The target is a DUF1330 domain-containing protein from Zhongshania.

Target sequence: MPVYLLGQLQVKNWGWYKQYQEVTEALVKKHDGRYLVKSAQVDQLEGGSTPPSAVVVIEFPSVEHAQQWYQDPDYQPMIELRKISDVDTELLLVSGVSS

Starting binder sequence: SMSAEEKYEKVEEKLERVADALGGFALIESLEISKAPLGPKEKARRLRAAVEEQLRRAGSKASPEAVSEARELFRLIDEVLQ

The two are predicted to dock like this:
Amino acid sequence: MPVYLLGQLQVKNWGWYKQYQEVTEALVKKHDGRYLVKSAQVDQLEGGSTPPSAVVVIEFPSVEHAQQWYQDPDYQPMIELRKISDVDTELLLVSGVSS
Amino acid sequence: SMSAEEKYEKVEEKLERVADALGGFALIESLEISKAPLGPKEKARRLRAAVEEQLRRAGSKASPEAVSEARELFRLIDEVLQ
């Protein structure tokens, strides 16, 4: 059953992004994921809080694939890169609907 | 004398400053463009379109700094396209 990683990022400075995306995209592919959304064009239709600067949606074949991706030793420096770059990040794993 | 490839590298260097001032849309697009099997002139045309769209959507919300950064980026793109 596929699962979806939902990411919402607040980005003030973008100098970290090239390295992060190159490494992270390769790791997503390594763990059989695929990007469905990777966008800094976010139109807020409703709500009172500041919309995210960027949104990602990544499909993984299972929770286990997504967890192995997140725990990959090569991903850990990229998590740290986001933190030292002051990127406020929310990452959630959610189930898809049955079809 | 710089090659079109070397000129495009200067465009890519400017994009981080543009993204800081205007948001990340064109920067994200440039990384996808860089993967395409395209020459530097076609990459520059696509990147110009992305920045133009980003400015259009920002409208009057684009700061004078953001407009200035984008204008310099377009100048660098023009050097690639000449």

All structures and binding effects described here were predicted by computation, and none was measured in an experiment.

## Variant 1: Phe25 to Thr, Ile28 to Asn

Both swaps fell in the binder's second helix, where Phe25 rested against target Gln41 and Ile28 against target Trp14, Tyr17, Ser39 and Ala40. The pair was predicted to weaken binding greatly, leaving the starting design as the incumbent. The variant could not be placed reliably on the target. A polar amide probably suited the aromatic surroundings of position 28 poorly, though the swaps were not separated.

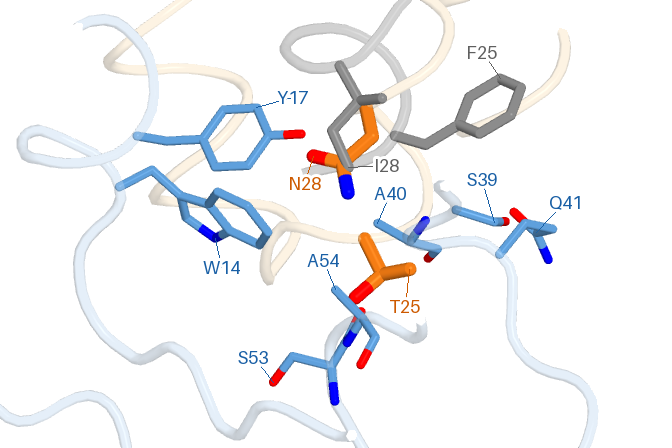
Ile28 to Asn and Phe25 to Thr, overlaid on the earlier pose near target Trp14, Tyr17 and Gln41, with old side chains gray, new ones orange and target residues blue. In every panel, a dashed line is a polar contact in that particular model; some don't hold up in repeat predictions, and the text doesn't count them.

## Variant 2: Asp20 to Gly, Ile28 to Val

Binder Asp20, in the first helix, touched target Asn13 and hydrogen-bonded to the backbone of Trp14. It became glycine while Ile28 was shortened to valine. Predicted affinity decreased. Gly20 only grazed Trp14, and Val28 kept just Tyr17 and Ala40, although binder Glu32 settled against target Lys38. Either the missing hydrogen bond or the reduced nonpolar contact could explain the loss.

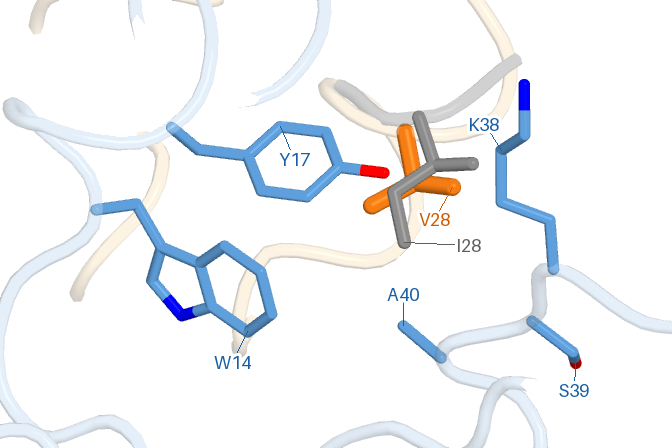
Ile28 to Val beside target Trp14, Tyr17, Lys38, Ser39 and Ala40.

## Variant 3: Gly24 to Tyr

Binder Gly24, early in the second helix, lay lightly against target Trp14 and Ala40. Tyrosine here was predicted to be severely damaging, and no dependable binding mode emerged. The helix probably approached the target too closely to leave room for a ring.

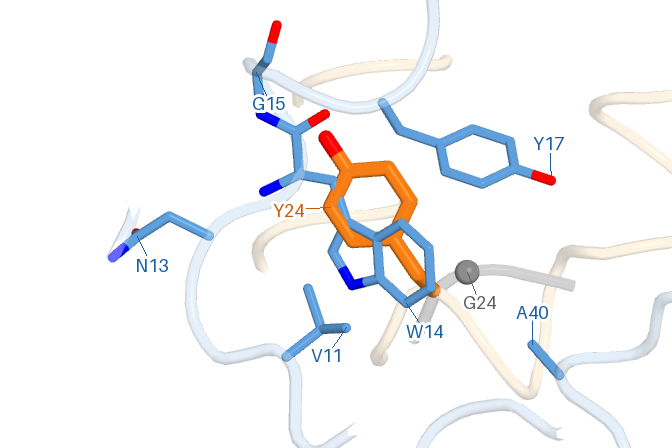
Gly24 to Tyr, overlaid on the earlier pose near target Asn13, Trp14, Tyr17 and Ala40.

## Variant 4: Gly23 to Leu, Arg57 to Lys

Binder Gly23, in the loop between the first two helices, brushed target Trp14, while Arg57 in the third helix leaned on target Gln41. Swapping both lowered predicted affinity sharply and left the binder's placement uncertain. Lysine preserved the charge, so losing a flexible loop glycine seemed the likelier cause, but neither swap was isolated.

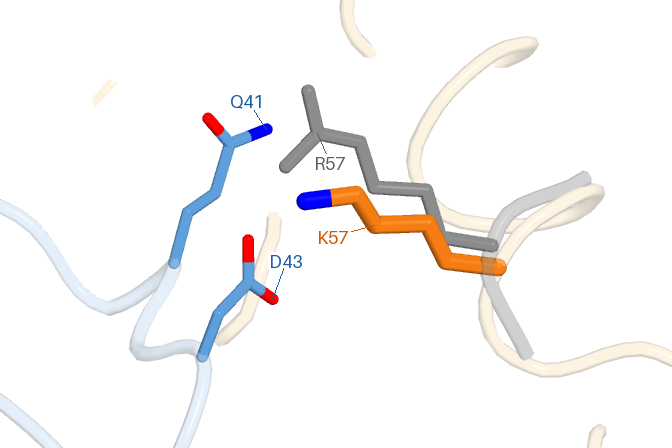
Arg57 to Lys beside target Gln41 and Asp43.

## Variant 5: Glu12 to Leu, Phe25 to Ala

Binder Glu12, in the first helix, had no lasting contact with the target, and Phe25 lay against target Gln41. These swaps were predicted to strengthen binding, and the variant became the incumbent, carrying both forward. Leu12 remained off the interface, while Ala25 met target Ala40. The smaller side chain may have let the helix sit more snugly, or leucine may have helped the binder's own fold.

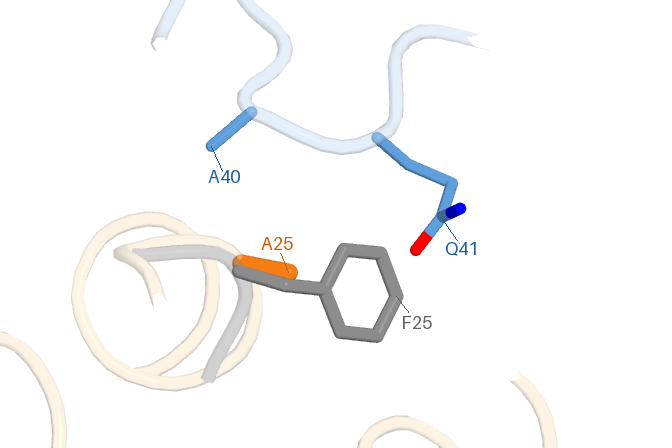
Phe25 to Ala beside target Ala40 and Gln41.

## Variant 6: Ile28 to Glu

In the incumbent, binder Ile28 touched target Trp14, Tyr17, Lys38, Ser39 and Ala40. Glutamate was predicted to weaken binding drastically, and the complex had no convincing arrangement. Even with Lys38 nearby, burying a carboxylate against aromatic rings probably cost too much in lost hydration.

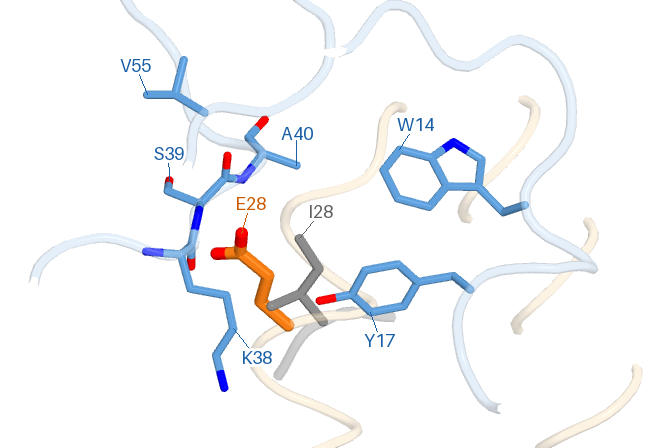
Ile28 to Glu, overlaid on the earlier pose among target Trp14, Tyr17, Lys38, Ser39 and Ala40.

## Variant 7: Glu16 to Lys

Binder Glu16, in the first helix, skimmed target Trp14 and Gly15. Reversing its charge decreased predicted affinity. Lys16 made no persistent target contact, and a positive charge may have been unwelcome in the neighborhood of target Lys18.

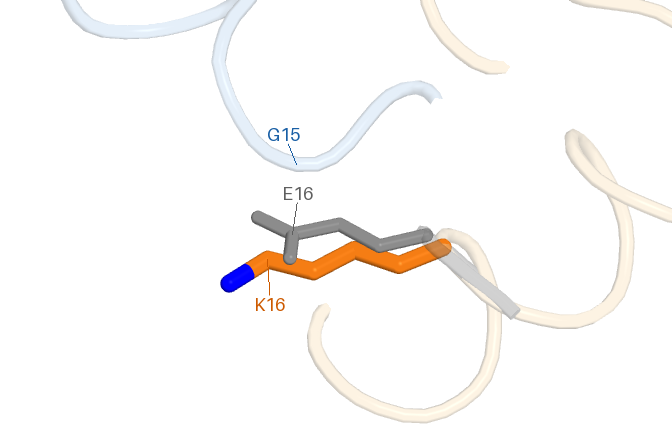
Glu16 to Lys near target Gly15.

## Variant 8: Glu16 to Trp, Lys35 to His

This variant replaced the peripheral Glu16 along with binder Lys35, which formed a salt bridge from the second helix to target Glu25. Predicted affinity fell steeply. Trp16 reached target Lys18, but His35 found no partner, and binder Leu27 left target Tyr17. Histidine is shorter than lysine and mostly neutral, so the broken salt bridge plausibly contributed.

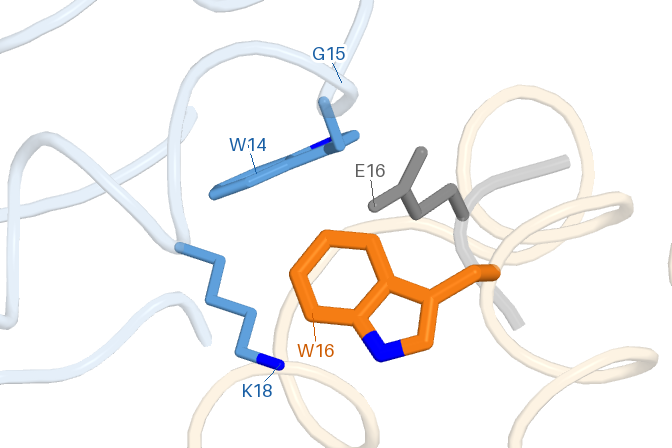
Glu16 to Trp beside target Trp14, Gly15 and Lys18.

## Variant 9: Pro64 to Ala

Binder Pro64 sat in the fourth helix, with no regular target contact. Alanine was predicted to be tolerated, with essentially no change, and was not carried forward. It also stayed clear of the target, as suited a position remote from the interface.

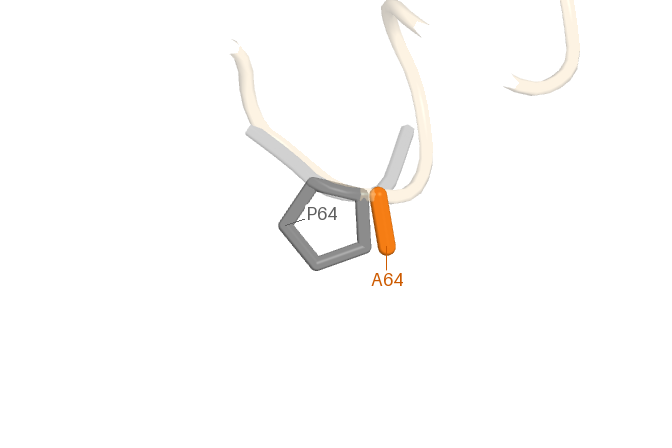
Pro64 to Ala, with no target residue close enough to draw.

## Variant 10: Glu16 to Met, Ile28 to Trp

Binder Glu16, at the edge of target Trp14 and Gly15, was swapped together with Ile28, which lay between the target's aromatic pair and its Lys38 to Ala40 segment. The combination was predicted to be highly damaging. Met16 pressed against Trp14 and Gly15, and Trp28 added target Ala54 and Val56 to the isoleucine's partners. However, binder Ala25 shifted from Ala40 to Gln41, and Leu27 lost Tyr17. The bulky indole may have gained its contacts by displacing the helix.

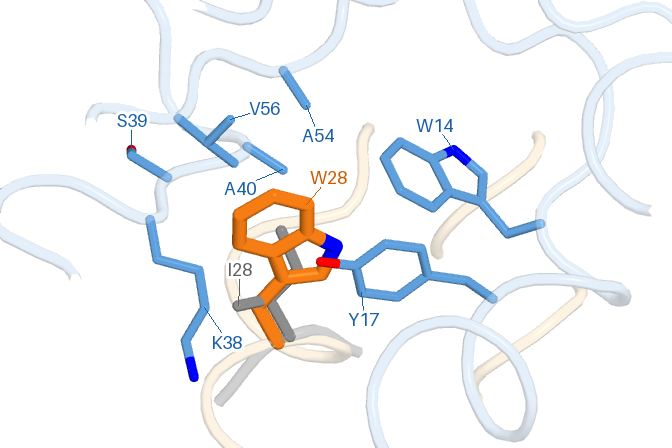
Ile28 to Trp among target Trp14, Tyr17, Lys38, Ala40, Ala54 and Val56.

## Variant 11: Arg17 to Gln

Binder Arg17, in the first helix, did not consistently touch the target. Glutamine was predicted to weaken binding. It made no contact either, and binder Glu16 actually gained a salt bridge to target Lys18, so the contacts did not explain the result.

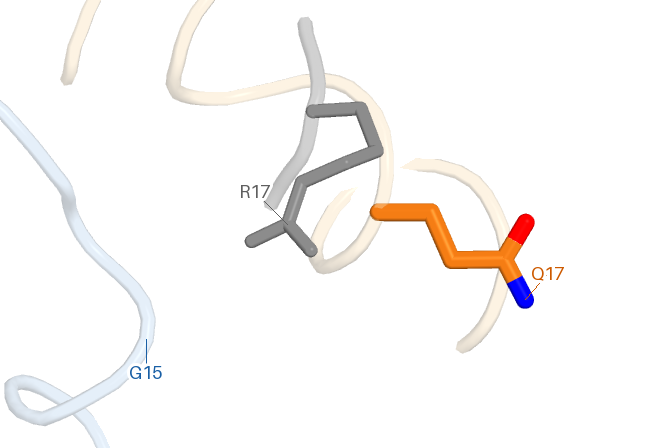
Arg17 to Gln near target Gly15.

## Variant 12: Leu27 to Ser

Binder Leu27, in the second helix, covered target Trp14 and Tyr17. With serine, predicted affinity decreased greatly. Ser27 kept only Trp14, and binder Ala19, Ala25 and Leu31 lost target Trp14, Ala40 and Gln21, respectively. Binder Glu29 gained hydrogen bonds to target Ser39 and the Ala40 backbone and touched Gln41. The binder seemed to have shifted, trading nonpolar contact for polar bonds that could not compensate.

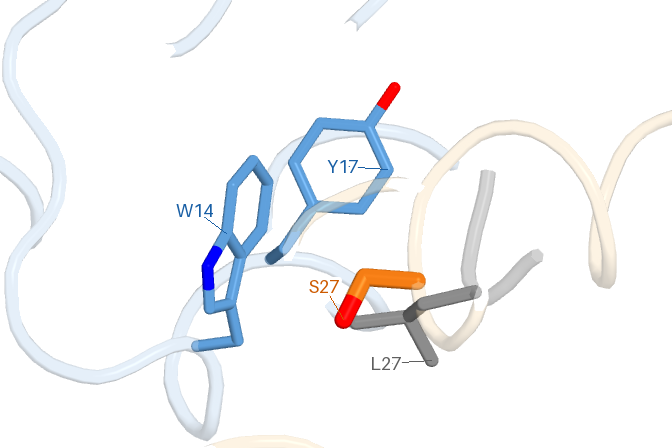
Leu27 to Ser beside target Trp14 and Tyr17.

## Variant 13: Asp20 to Asn, Ile28 to Tyr

Binder Asp20, the partner of target Asn13 and the Trp14 backbone, became its neutral amide, while Ile28, beside target Trp14 and Tyr17, became tyrosine. Together they were predicted to weaken binding. Asn20 kept the hydrogen bond but lost Asn13, and Tyr28 retained the isoleucine's partners. Binder Glu16 moved onto target Gly15, and Ala25 left Ala40. Crowding by the ring was again plausible, although the lost charge could also have mattered.

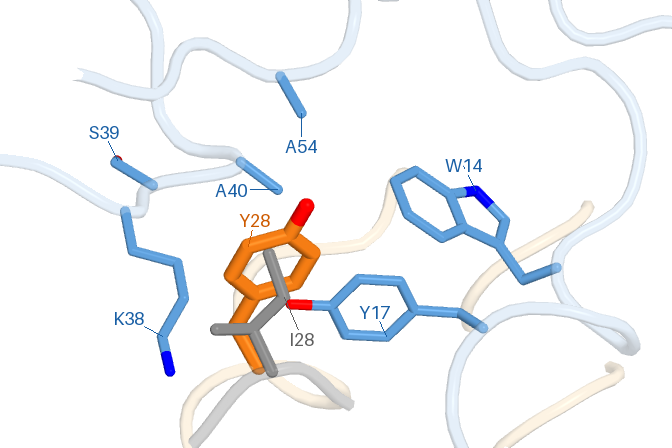
Ile28 to Tyr among target Trp14, Tyr17, Lys38, Ser39 and Ala40.

## Variant 14: Ala21 to His

Binder Ala21, late in the first helix, had no sustained target contact. Histidine was predicted to be advantageous, and this variant became the incumbent. His21 did not engage the target itself. Elsewhere, binder Lys35 gained a hydrogen bond to target Gln21, while Leu27 lost Tyr17 and Leu31 lost Gln21. A subtle repositioning of the helices was possible, but the contacts gave no clear explanation.

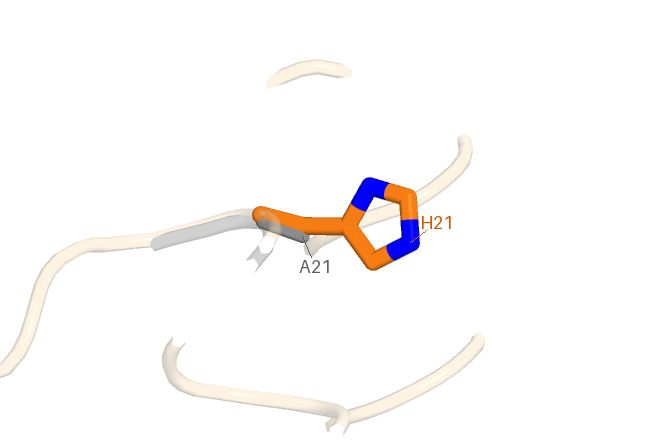
Ala21 to His, with no target residue near enough to show.

## Variant 15: Gly24 to Val

Binder Gly24, just within reach of target Trp14 and Ala40, was swapped for valine. This was predicted to weaken binding severely, and no trustworthy complex resulted. Valine fared like tyrosine, suggesting that even a modest branched side chain was too large here.

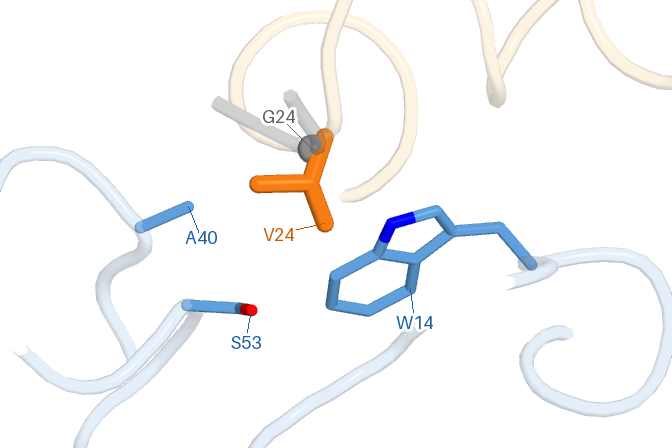
Gly24 to Val beside target Trp14, Ala40 and Ser53.

## Variant 16: Gly23 to Tyr

The binder's loop residue Gly23, in glancing contact with target Trp14, was now swapped alone. Predicted affinity dropped markedly. Tyr23 did not engage the target, binder Ala19 left Trp14, and the hydrogen bonds from Asp20 and Lys35 disappeared, although Leu27 regained target Tyr17 and Glu32 rested against Lys38. The turn probably needed glycine's backbone freedom, which would also fit the leucine variant.

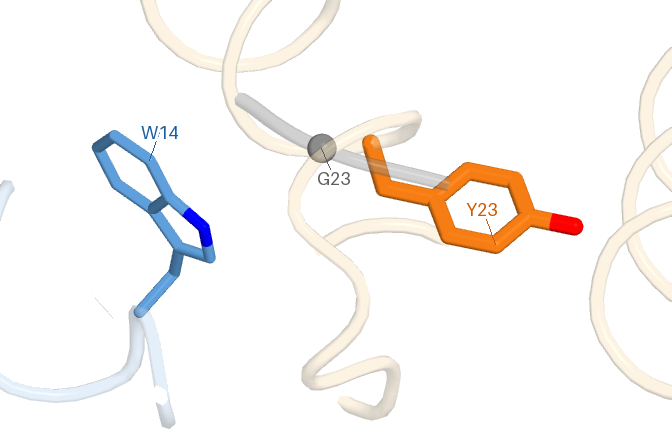
Gly23 to Tyr near target Trp14.

## Variant 17: Glu32 to Ala, Lys35 to Leu

On the binder's second helix, Glu32 formed a salt bridge with target Lys38, and Lys35 paired with target Glu25 and Gln21. Each also lay near a like charge. Removing both charges was predicted to be very damaging. Neither new residue held a target contact. Binder Ile28 lost Lys38, Leu31 exchanged Lys18 for Gln21, and Leu27 regained Tyr17. The paired attractions apparently outweighed the repulsions, though their separate contributions remained unknown.

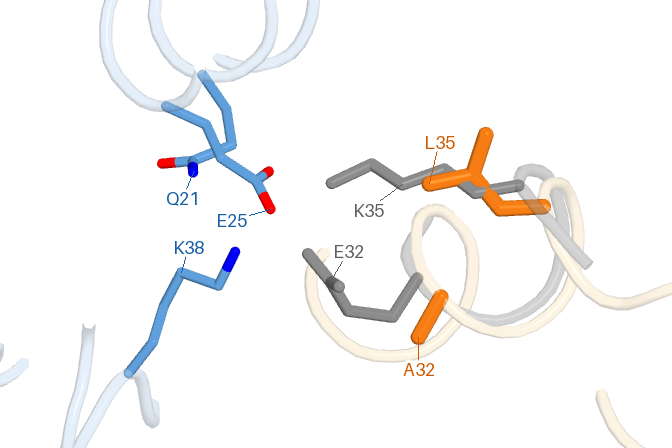
Lys35 to Leu and Glu32 to Ala opposite target Gln21, Glu25 and Lys38.

## What the predictions favor

The best design was variant 14, combining Glu12 to Leu, Ala21 to His and Phe25 to Ala. Its interface was modelled with confidence, and its predicted binding was far stronger than the starting design's.

Final binder sequence: SMSAEEKYEKVLEKLERVADHLGGAALIESLEISKAPLGPKEKARRLRAAVEEQLRRAGSKASPEAVSEARELFRLIDEVLQ

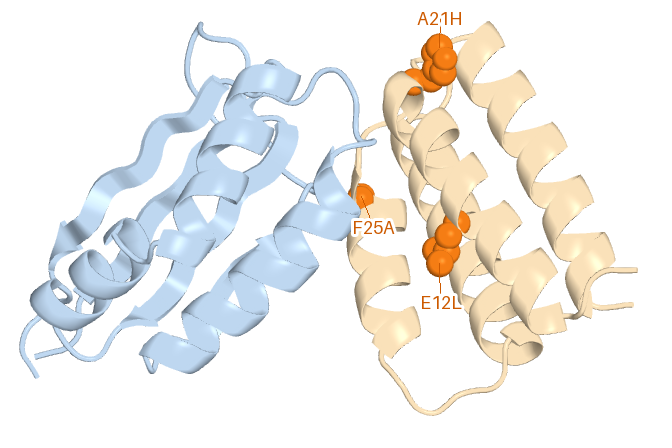
The final complex, with the target pale blue, the binder pale orange and side chains that differ from the start as orange spheres.

The predictions favored medium-sized aliphatic side chains against target Trp14 and Tyr17, chiefly binder Ile28 and Leu27, flanked by Ala19 and Leu31. Every variant replacing Ile28 fared worse, although only glutamate was tested alone. Glycine was preferred at binder positions 23 and 24, and the better designs had a small alanine at 25, facing target Ala40.

Around that core, the models favored complementary polar groups: binder Asp20 at the target's Trp14 backbone, Glu32 opposite Lys38, and Lys35 reaching Glu25 and Gln21. Binder Arg57 also paired with target Asp43 in the final model. Leu12, Arg17 and His21 were worth retaining despite their lack of direct contacts.

The changes to avoid, by these predictions, were charge or bulk at binder position 28, a small polar residue at 27, large or branched side chains at 23 and 24, lysine at 16, and removal of the salt bridges at 32 and 35.